The starting design was a 119-residue nanobody against UPF0235 protein DCR71_04990 from Dehalococcoidia. It sat with all three CDRs along the target's C-terminal helix, and CDR2 also reached a neighbouring strand and loop. Every structure here, and every gain or loss in binding, was computed rather than measured.

Target sequence: MPLDLQNTDESHAKIAVQITPSASKNEVIGMQNDVLRIKISAPPVKGKANKELIDYLSHLLGISKDRLDIIKGHTSKNKLISIEGLSKISVLEKILSDTTR

Starting nanobody: QVQLVESGGGLVQAGGSLRLSCAASGSIFNRNLFGWYRQAPGKQRELVAAIESQGWTLYADSVKGRFTISRDNAKNTVYLQMNSLKPGDTAVYYCNLRLVRGGRSEDYWGQGTQVTVSS

The two are predicted to dock like this:
């Protein structure tokens, strides 16, 4: 078997996210069609849901908030998130690890 | 402790379809992640698609809309439906199973199955 499976880490994953604000708690619901669906416990008031989303992702992925950026969809439930230093598969693995708790 | 057996590869004309299967046997518990990877001659192995134990999926941009990953948990089998195949899809396709527990992961790999897309 080839030994080159770790040859490329896409250092800036871009993940589509769909949020459901005003939930009772923060929770990853699933991923369909490469869209990560997340319940966010903050109300859909300008900026609050975005801040809570970034805080939640920082905790979930174990990375600094400085490495997370909403690059599209600031006022939409459909957002594009830039994640510095992680590939998409690494993001999925980290989410999977957390949900086993 | 886990063995993976791929099948379904072969020769197909451009525009055609193939369905790859990967049957896993052994101790398969908890949270896990199946992946299909491919490697063309002289190129690095790349992720094609992944599906985790609850059905969450991820695709490489180059295959979105053409390939569909799915799993049958009763059979511990993952599938890759490959439609609208192009010569650039020619590669050896490898099945991967990643078991995730206690902050650790274990990778298992199949032997690979050849897919050849003729123009």
């Amino acid at each position: 078997m080839p030994l080159d499976l770790q040859n490329t880490d896409e250092s800036h994953a871009k993940i589509a996210v769909q949020i459901t604000p005003s939930a009772s708690k923060n929770e990853v619901i699933g991923m369909q069609n490469d869209v990560l669906r997340i319940k966010i416990s903050a109300p859909p008031v300008k900026g609050k849901a975005n801040k809570e989303l970034i805080d939640y992702l920082s905790h979930l992925l174990g990375i600094s908030k400085d490495r997370l950026d909403i690059i599209k969809g600031h006022t939409s439930k459909n957002k594009l998130i830039s994640i510095e230093g992680l590939s998409k598969i690494s993001v999925l693995e980290k989410i999977l690890s957390d949900t086993t708790r | 402790q886990v063995q993976l057996v791929e099948s379904g590869g072969g020769l197909v004309q451009a525009g055609g379809s193939l369905r790859l299967s990967c049957a896993a046997s052994g101790s398969i518990f908890n949270r896990n992640l199946f992946g299909w990877y491919r490697q063309a001659p002289g190129k690095q192995r790349e992720l094609v698609a992944a599906i985790e134990s609850q059905g969450w999926t991820l695709y490489a941009d180059s295959v979105k809309g053409r390939f569909t990953i799915s799993r049958d948990n009763a059979k511990n089998t993952v599938y890759l439906q490959m439609n609208s195949l192009k010569p650039g899809d020619t590669a050896v396709y490898y099945c991967n199973l990643r078991l995730v527990r206690g902050g650790r992961s274990e990778d298992y790999w199949g032997q690979g199955t050849q897919v050849t897309v003729s123009s």

Numbering runs sequentially along each chain rather than by an antibody scheme. Binder W56 lay between the target's strand (V28 to M31) and helix (L92, I95). Binder R98 and K64 formed salt bridges with target E93 and D34, respectively. All mutations below are in the binder.

The first step was L58D/Y59N/R98Y. L58 had rested against target K88 and I89, Y59 had made a backbone hydrogen bond to target D34, and R98 had paired with target E93. The variant was predicted to engage the target far less strongly than the start did. No reliable pose emerged, perhaps because a hydrophobic contact and a salt bridge were removed together.

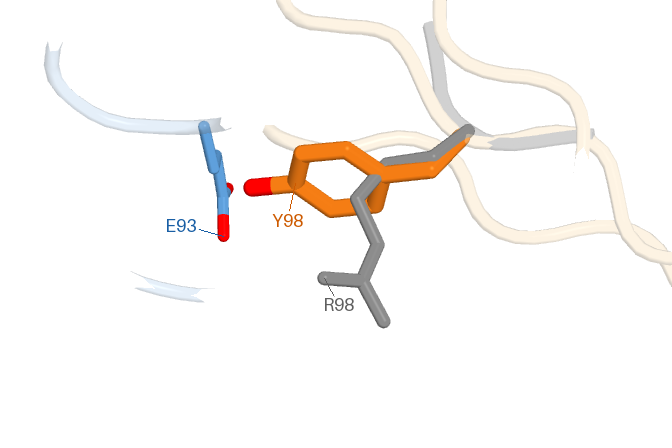
R98Y overlaid on the earlier pose beside target E93, with the old side chain gray, the new one orange and the target blue. In every panel, a dashed line is a polar contact in that particular model; the discussion ignores those that don't recur across predictions.

Next came R31F/L33M/W56T. R31 had touched target L96 and T100, L33 had touched target I89 and L92, and W56 had bridged strand and helix. The modelled complex formed much less readily, with no dependable placement. Threonine is probably too small to replace that indole, though the mutations were not separated.

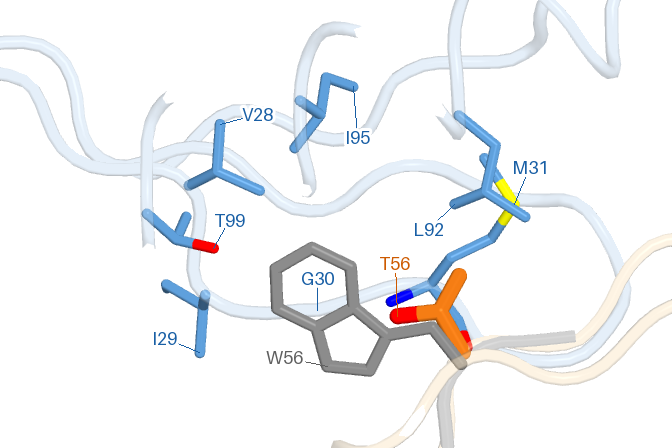
W56T overlaid on the earlier pose, with target V28 to M31, L92 and I95.

R31K/L33I changed the same two CDR1 residues, which lay along the target helix, and left W56 alone. The prediction classed it as affinity-enhancing, making it the current lead. K31 hydrogen-bonded to the backbone of target L96, S97, T99 and T100, while I33 met target L92, E93 and L96. Lysine's ammonium group plausibly suits the exposed carbonyls at a helix end.

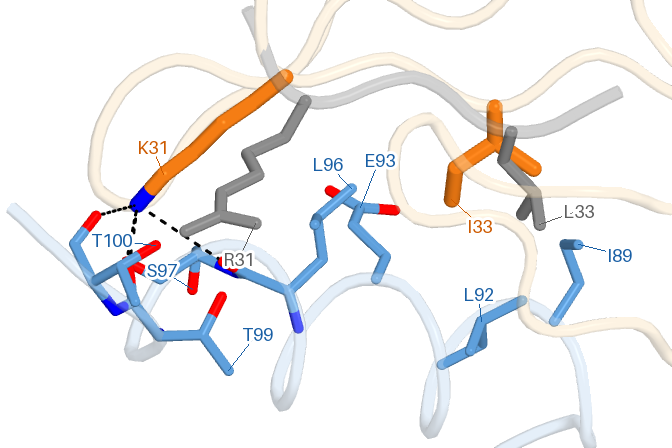
R31K/L33I with target L92, E93, L96, S97, T99 and T100.

In T57S/L58I, the old threonine had only grazed target M31 and D34, and the leucine had contacted target M31, K88, I89 and L92. This binder outperformed the current lead in predicted binding and replaced it. I58 kept the same partners, and S57 made backbone-to-backbone hydrogen bonds with target M31 and D34, although binder I33 lost target L92. The smaller serine may have let the two main chains approach.

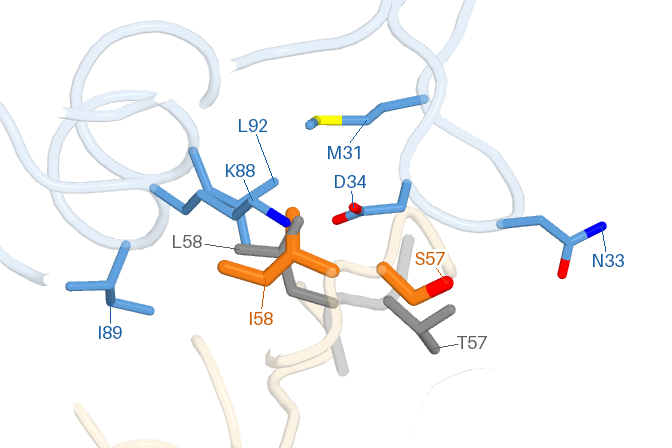
T57S/L58I with target M31, D34, K88, I89 and L92.

I33L/S57T restored two original residues, where I33 had touched target E93 and L96 and S57 had held those backbone bonds. Once it was introduced, the modelled interaction weakened. L33 reached target I89, L92 and L96, but T57 kept only the bond to target M31. That fit a preference for serine without isolating it.

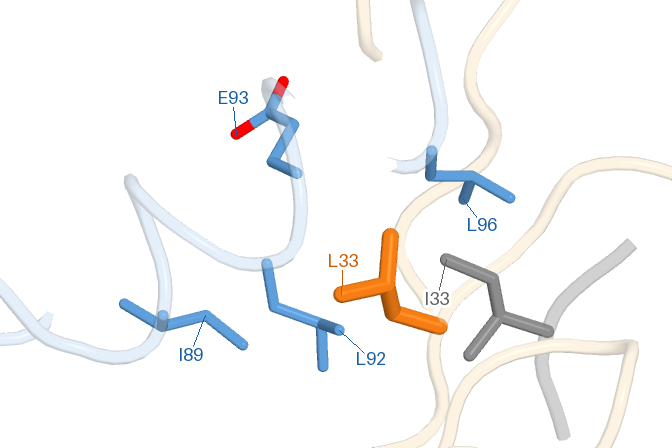
I33L with target I89, L92, E93 and L96.

The following step was E52T/I58D/V100I. E52 had lain against target L92 and L96, I58 in the patch around target M31 and I89, and V100 against target E93, L96 and S97. The variant was expected to bind much less strongly than the current lead. The pose shifted, D58 retained only target K88, and binder S57 lost both backbone bonds. A carboxylate in a largely hydrophobic patch was the likeliest cause.

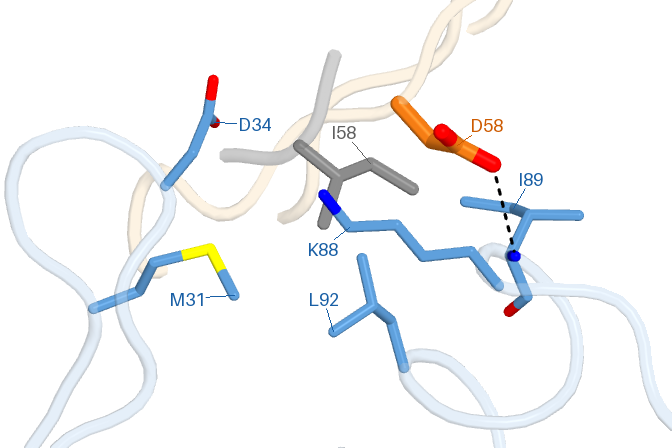
I58D with target M31, K88, I89 and L92.

W56T/R98Y replaced the tryptophan spanning the target's strand and I95, along with the arginine paired with target E93. The computed complex formed far less readily and had no convincing pose. Either loss could have been responsible.

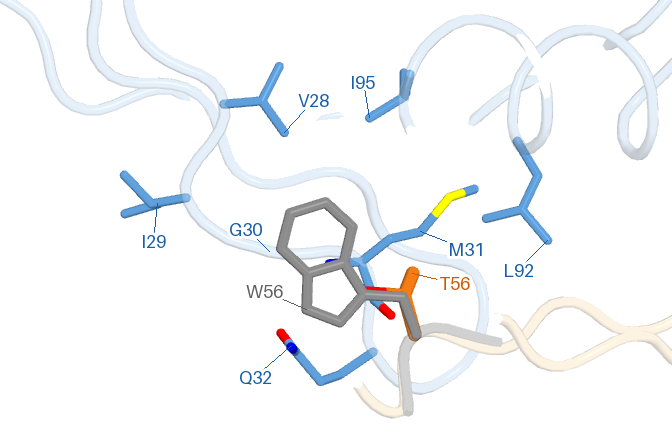
W56T overlaid on the earlier pose, with target V28 to Q32, L92 and I95.

I58L/V100G altered the isoleucine beside target M31 and I89 and the valine on the target helix. It was predicted to be strongly affinity-reducing. L58 still touched target M31, K88 and L92, plus D34, whereas G100 had no lasting contact. Since earlier leads had accommodated L58, I suspect that losing the valine side chain mattered more.

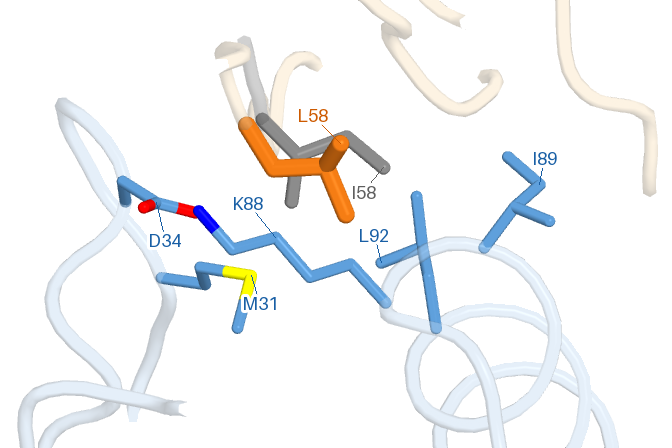
I58L with target M31, D34, K88, I89 and L92.

In A50I/W56L, the alanine had just brushed target I89 and L92, and the tryptophan had covered the target strand. This binder fell far short of the current lead in modelled binding and could not be placed reliably. Leucine may have been too small at 56, or isoleucine too bulky at 50.

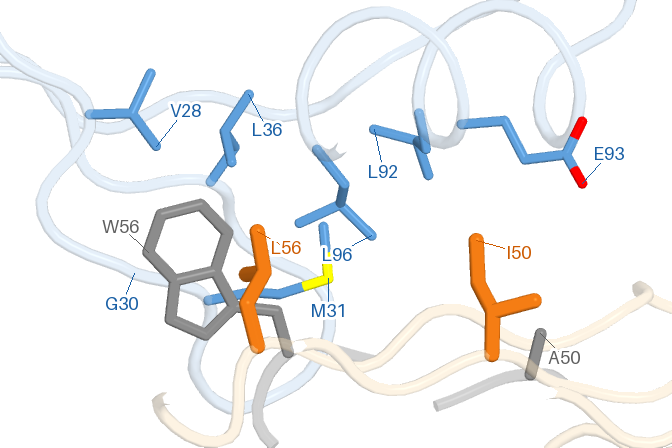
A50I/W56L with target V28, G30, M31, L92 and L96.

K31I/I33K/V100T changed three residues that all touched target L96, with K31 also bonding to the backbone of target T99. The predicted interaction weakened sharply. In a different pose, K33 formed a salt bridge with target E93 and a hydrogen bond with target S97, but I31 and T100 made no persistent contacts. The new polar pairs apparently could not make up for the lost ones and the lost packing.

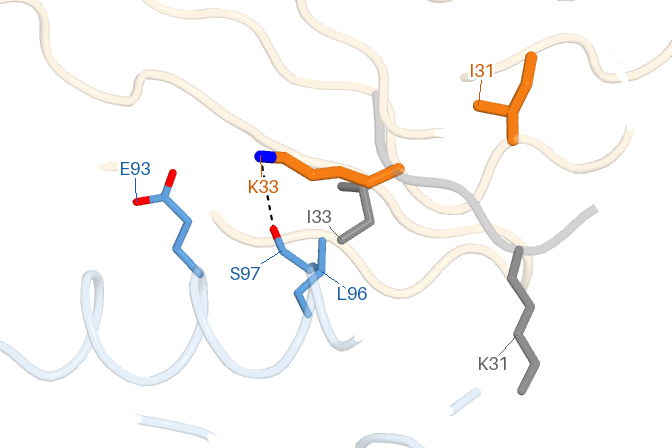
K31I/I33K with target E93, L96 and S97, the old binder overlaid on the new pose.

Then came E52T/Q54I, where the glutamate had rested on target L92 and L96 and the glutamine had skimmed target L96 and T99. The variant was predicted to engage the target more strongly, and it became the current lead. T52 kept both leucines, I54 settled against target L96, and binder W56 traded target I29 for T99. Less polar side chains probably suited this greasy helix face. E52T had also been in the I58D variant, which strengthened the suspicion of that aspartate.

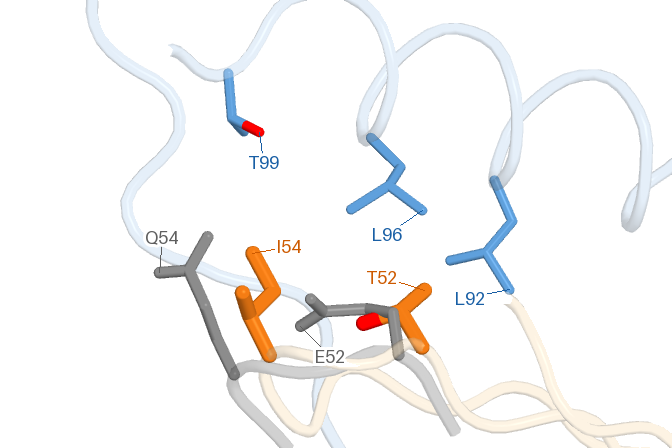
E52T/Q54I with target L92, L96 and T99.

I33K/T52I/Y59N followed. I33 had touched target E93 and L96, T52 the two target leucines, and Y59 had contacted target N33 and made backbone hydrogen bonds to target D34 and K88. The modelled complex formed much less readily. I52 kept its partners and K33 paired with target E93, but K33 left target L96 and N59 lost the hydrogen bonds. Again, an added salt bridge seemed poor compensation.

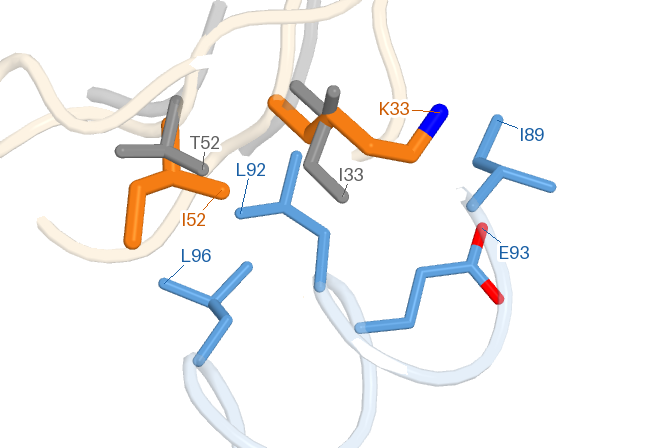
I33K/T52I with target I89, L92, E93 and L96.

A50I/I58V/R98P changed the alanine near target I89 and L92, the isoleucine in the adjoining patch, and the partner of target E93. The calculation classed it as heavily affinity-reducing and gave no trustworthy pose. Proline cannot make the salt bridge and may have distorted CDR3, but crowding at 50 was also possible.

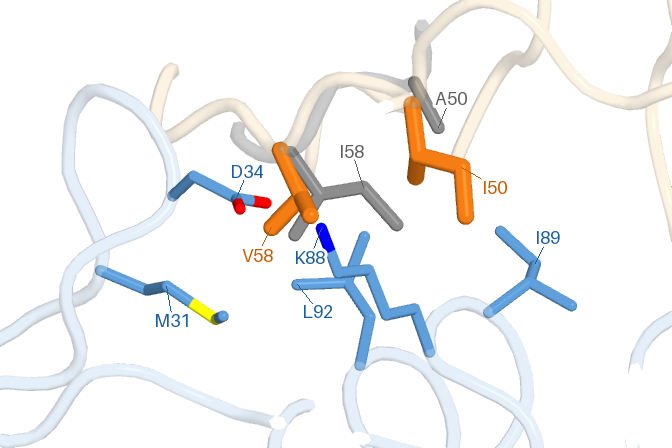
A50I/I58V overlaid on the earlier pose, with target M31, K88, I89 and L92.

In T52V/I58Y, both old residues had touched target L92, with T52 also on target L96 and I58 on target M31, K88 and I89. This binder badly underperformed the current lead in predicted binding, and its position was uncertain. Valine is about the size of threonine, so an oversized tyrosine seemed the better explanation.

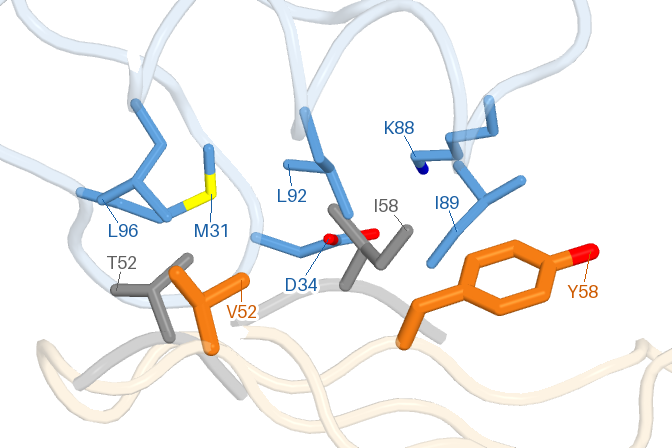
T52V/I58Y with target M31, K88, I89, L92 and L96.

A50P/W56V replaced the alanine near target I89 and the tryptophan contacting target V28, G30, M31, I95 and T99. The computed interaction weakened greatly, leaving no credible pose. Valine presumably left a gap, and proline may have disrupted the binder's own strand.

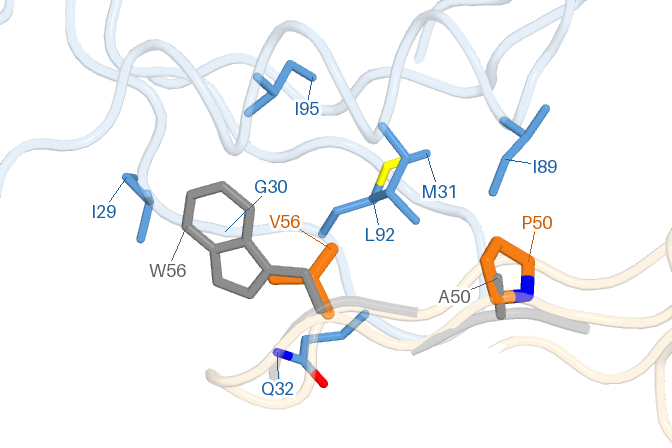
A50P/W56V overlaid on the earlier pose, with target G30, M31, I89, L92 and I95.

S57T/I58D altered the serine bonded to the backbone of target M31, N33 and D34, and the isoleucine beside target I89 and L92. The variant was expected to engage the target far less strongly. The binder shifted and T57 lost those bonds, while D58 touched target K88 and bonded to the backbone of target I89. Even with a lysine nearby, aspartate seemed a poor substitute for hydrophobic packing.

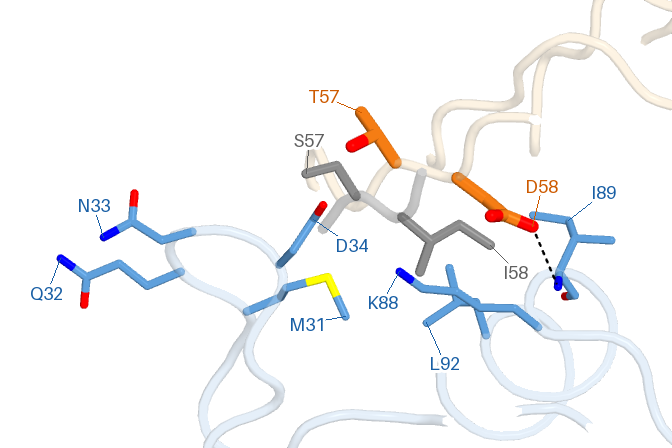
S57T/I58D with target M31, N33, D34, K88, I89 and L92.

In N30G/F34M/V100I, N30 had grazed target R101, F34 had made no regular contact, and V100 had met target E93, L96 and S97. The modelled complex formed more readily, so all three mutations were kept. G30 and M34 had no stable target contacts, and I100 touched only target E93 and L96. The contacts did not explain the gain.

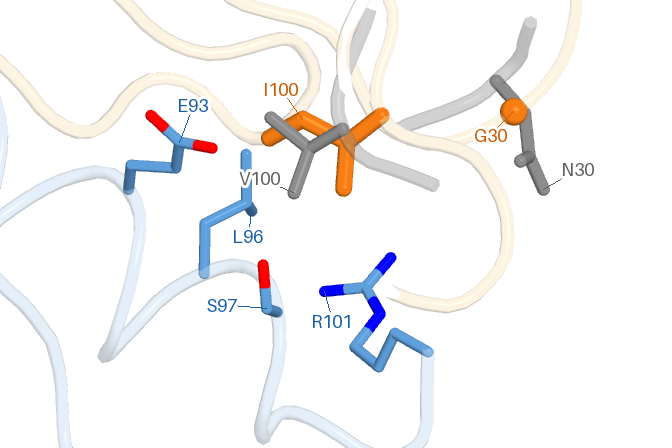
N30G/V100I with target E93, L96, S97 and R101.

That design was the best overall, with a confidently modelled interface and far better predicted binding than the start. It carried N30G/R31K/L33I/F34M/E52T/Q54I/T57S/L58I/V100I.

Final nanobody: QVQLVESGGGLVQAGGSLRLSCAASGSIFGKNIMGWYRQAPGKQRELVAAITSIGWSIYADSVKGRFTISRDNAKNTVYLQMNSLKPGDTAVYYCNLRLIRGGRSEDYWGQGTQVTVSS

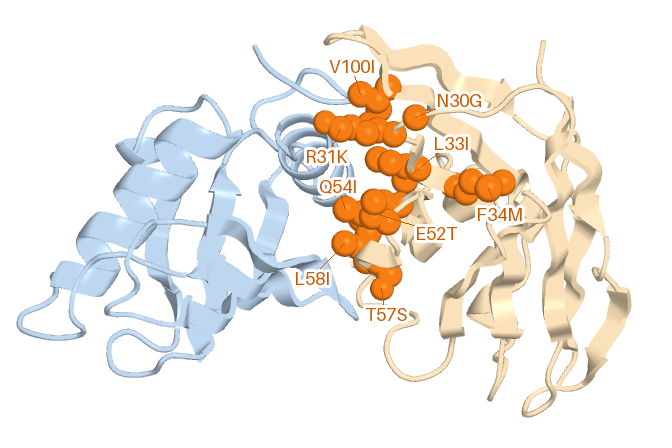
The final complex, with the target pale blue, the binder pale orange and side chains that differ from the start as orange spheres.

For this target, the predictions favor covering the helix face around L92 and L96 with compact, mostly hydrophobic side chains: binder I33, T52, I54 and I100. They favor tryptophan at binder 56, between strand and helix, and a branched aliphatic residue such as isoleucine at 58, against target M31, I89 and L92. Around that core, binder K31 bonded to the helix end, S57 and Y59 to the backbone around target D34, and R98, K64 and D61 paired with target E93, D34 and K88, respectively.

The predictions disfavor smaller residues at binder 56, aspartate or tyrosine at 58, lysine at 33, asparagine at 59, glycine or threonine at 100, and replacing A50 or R98. Every step combined mutations, so these are inferences from combinations rather than verdicts on single residues.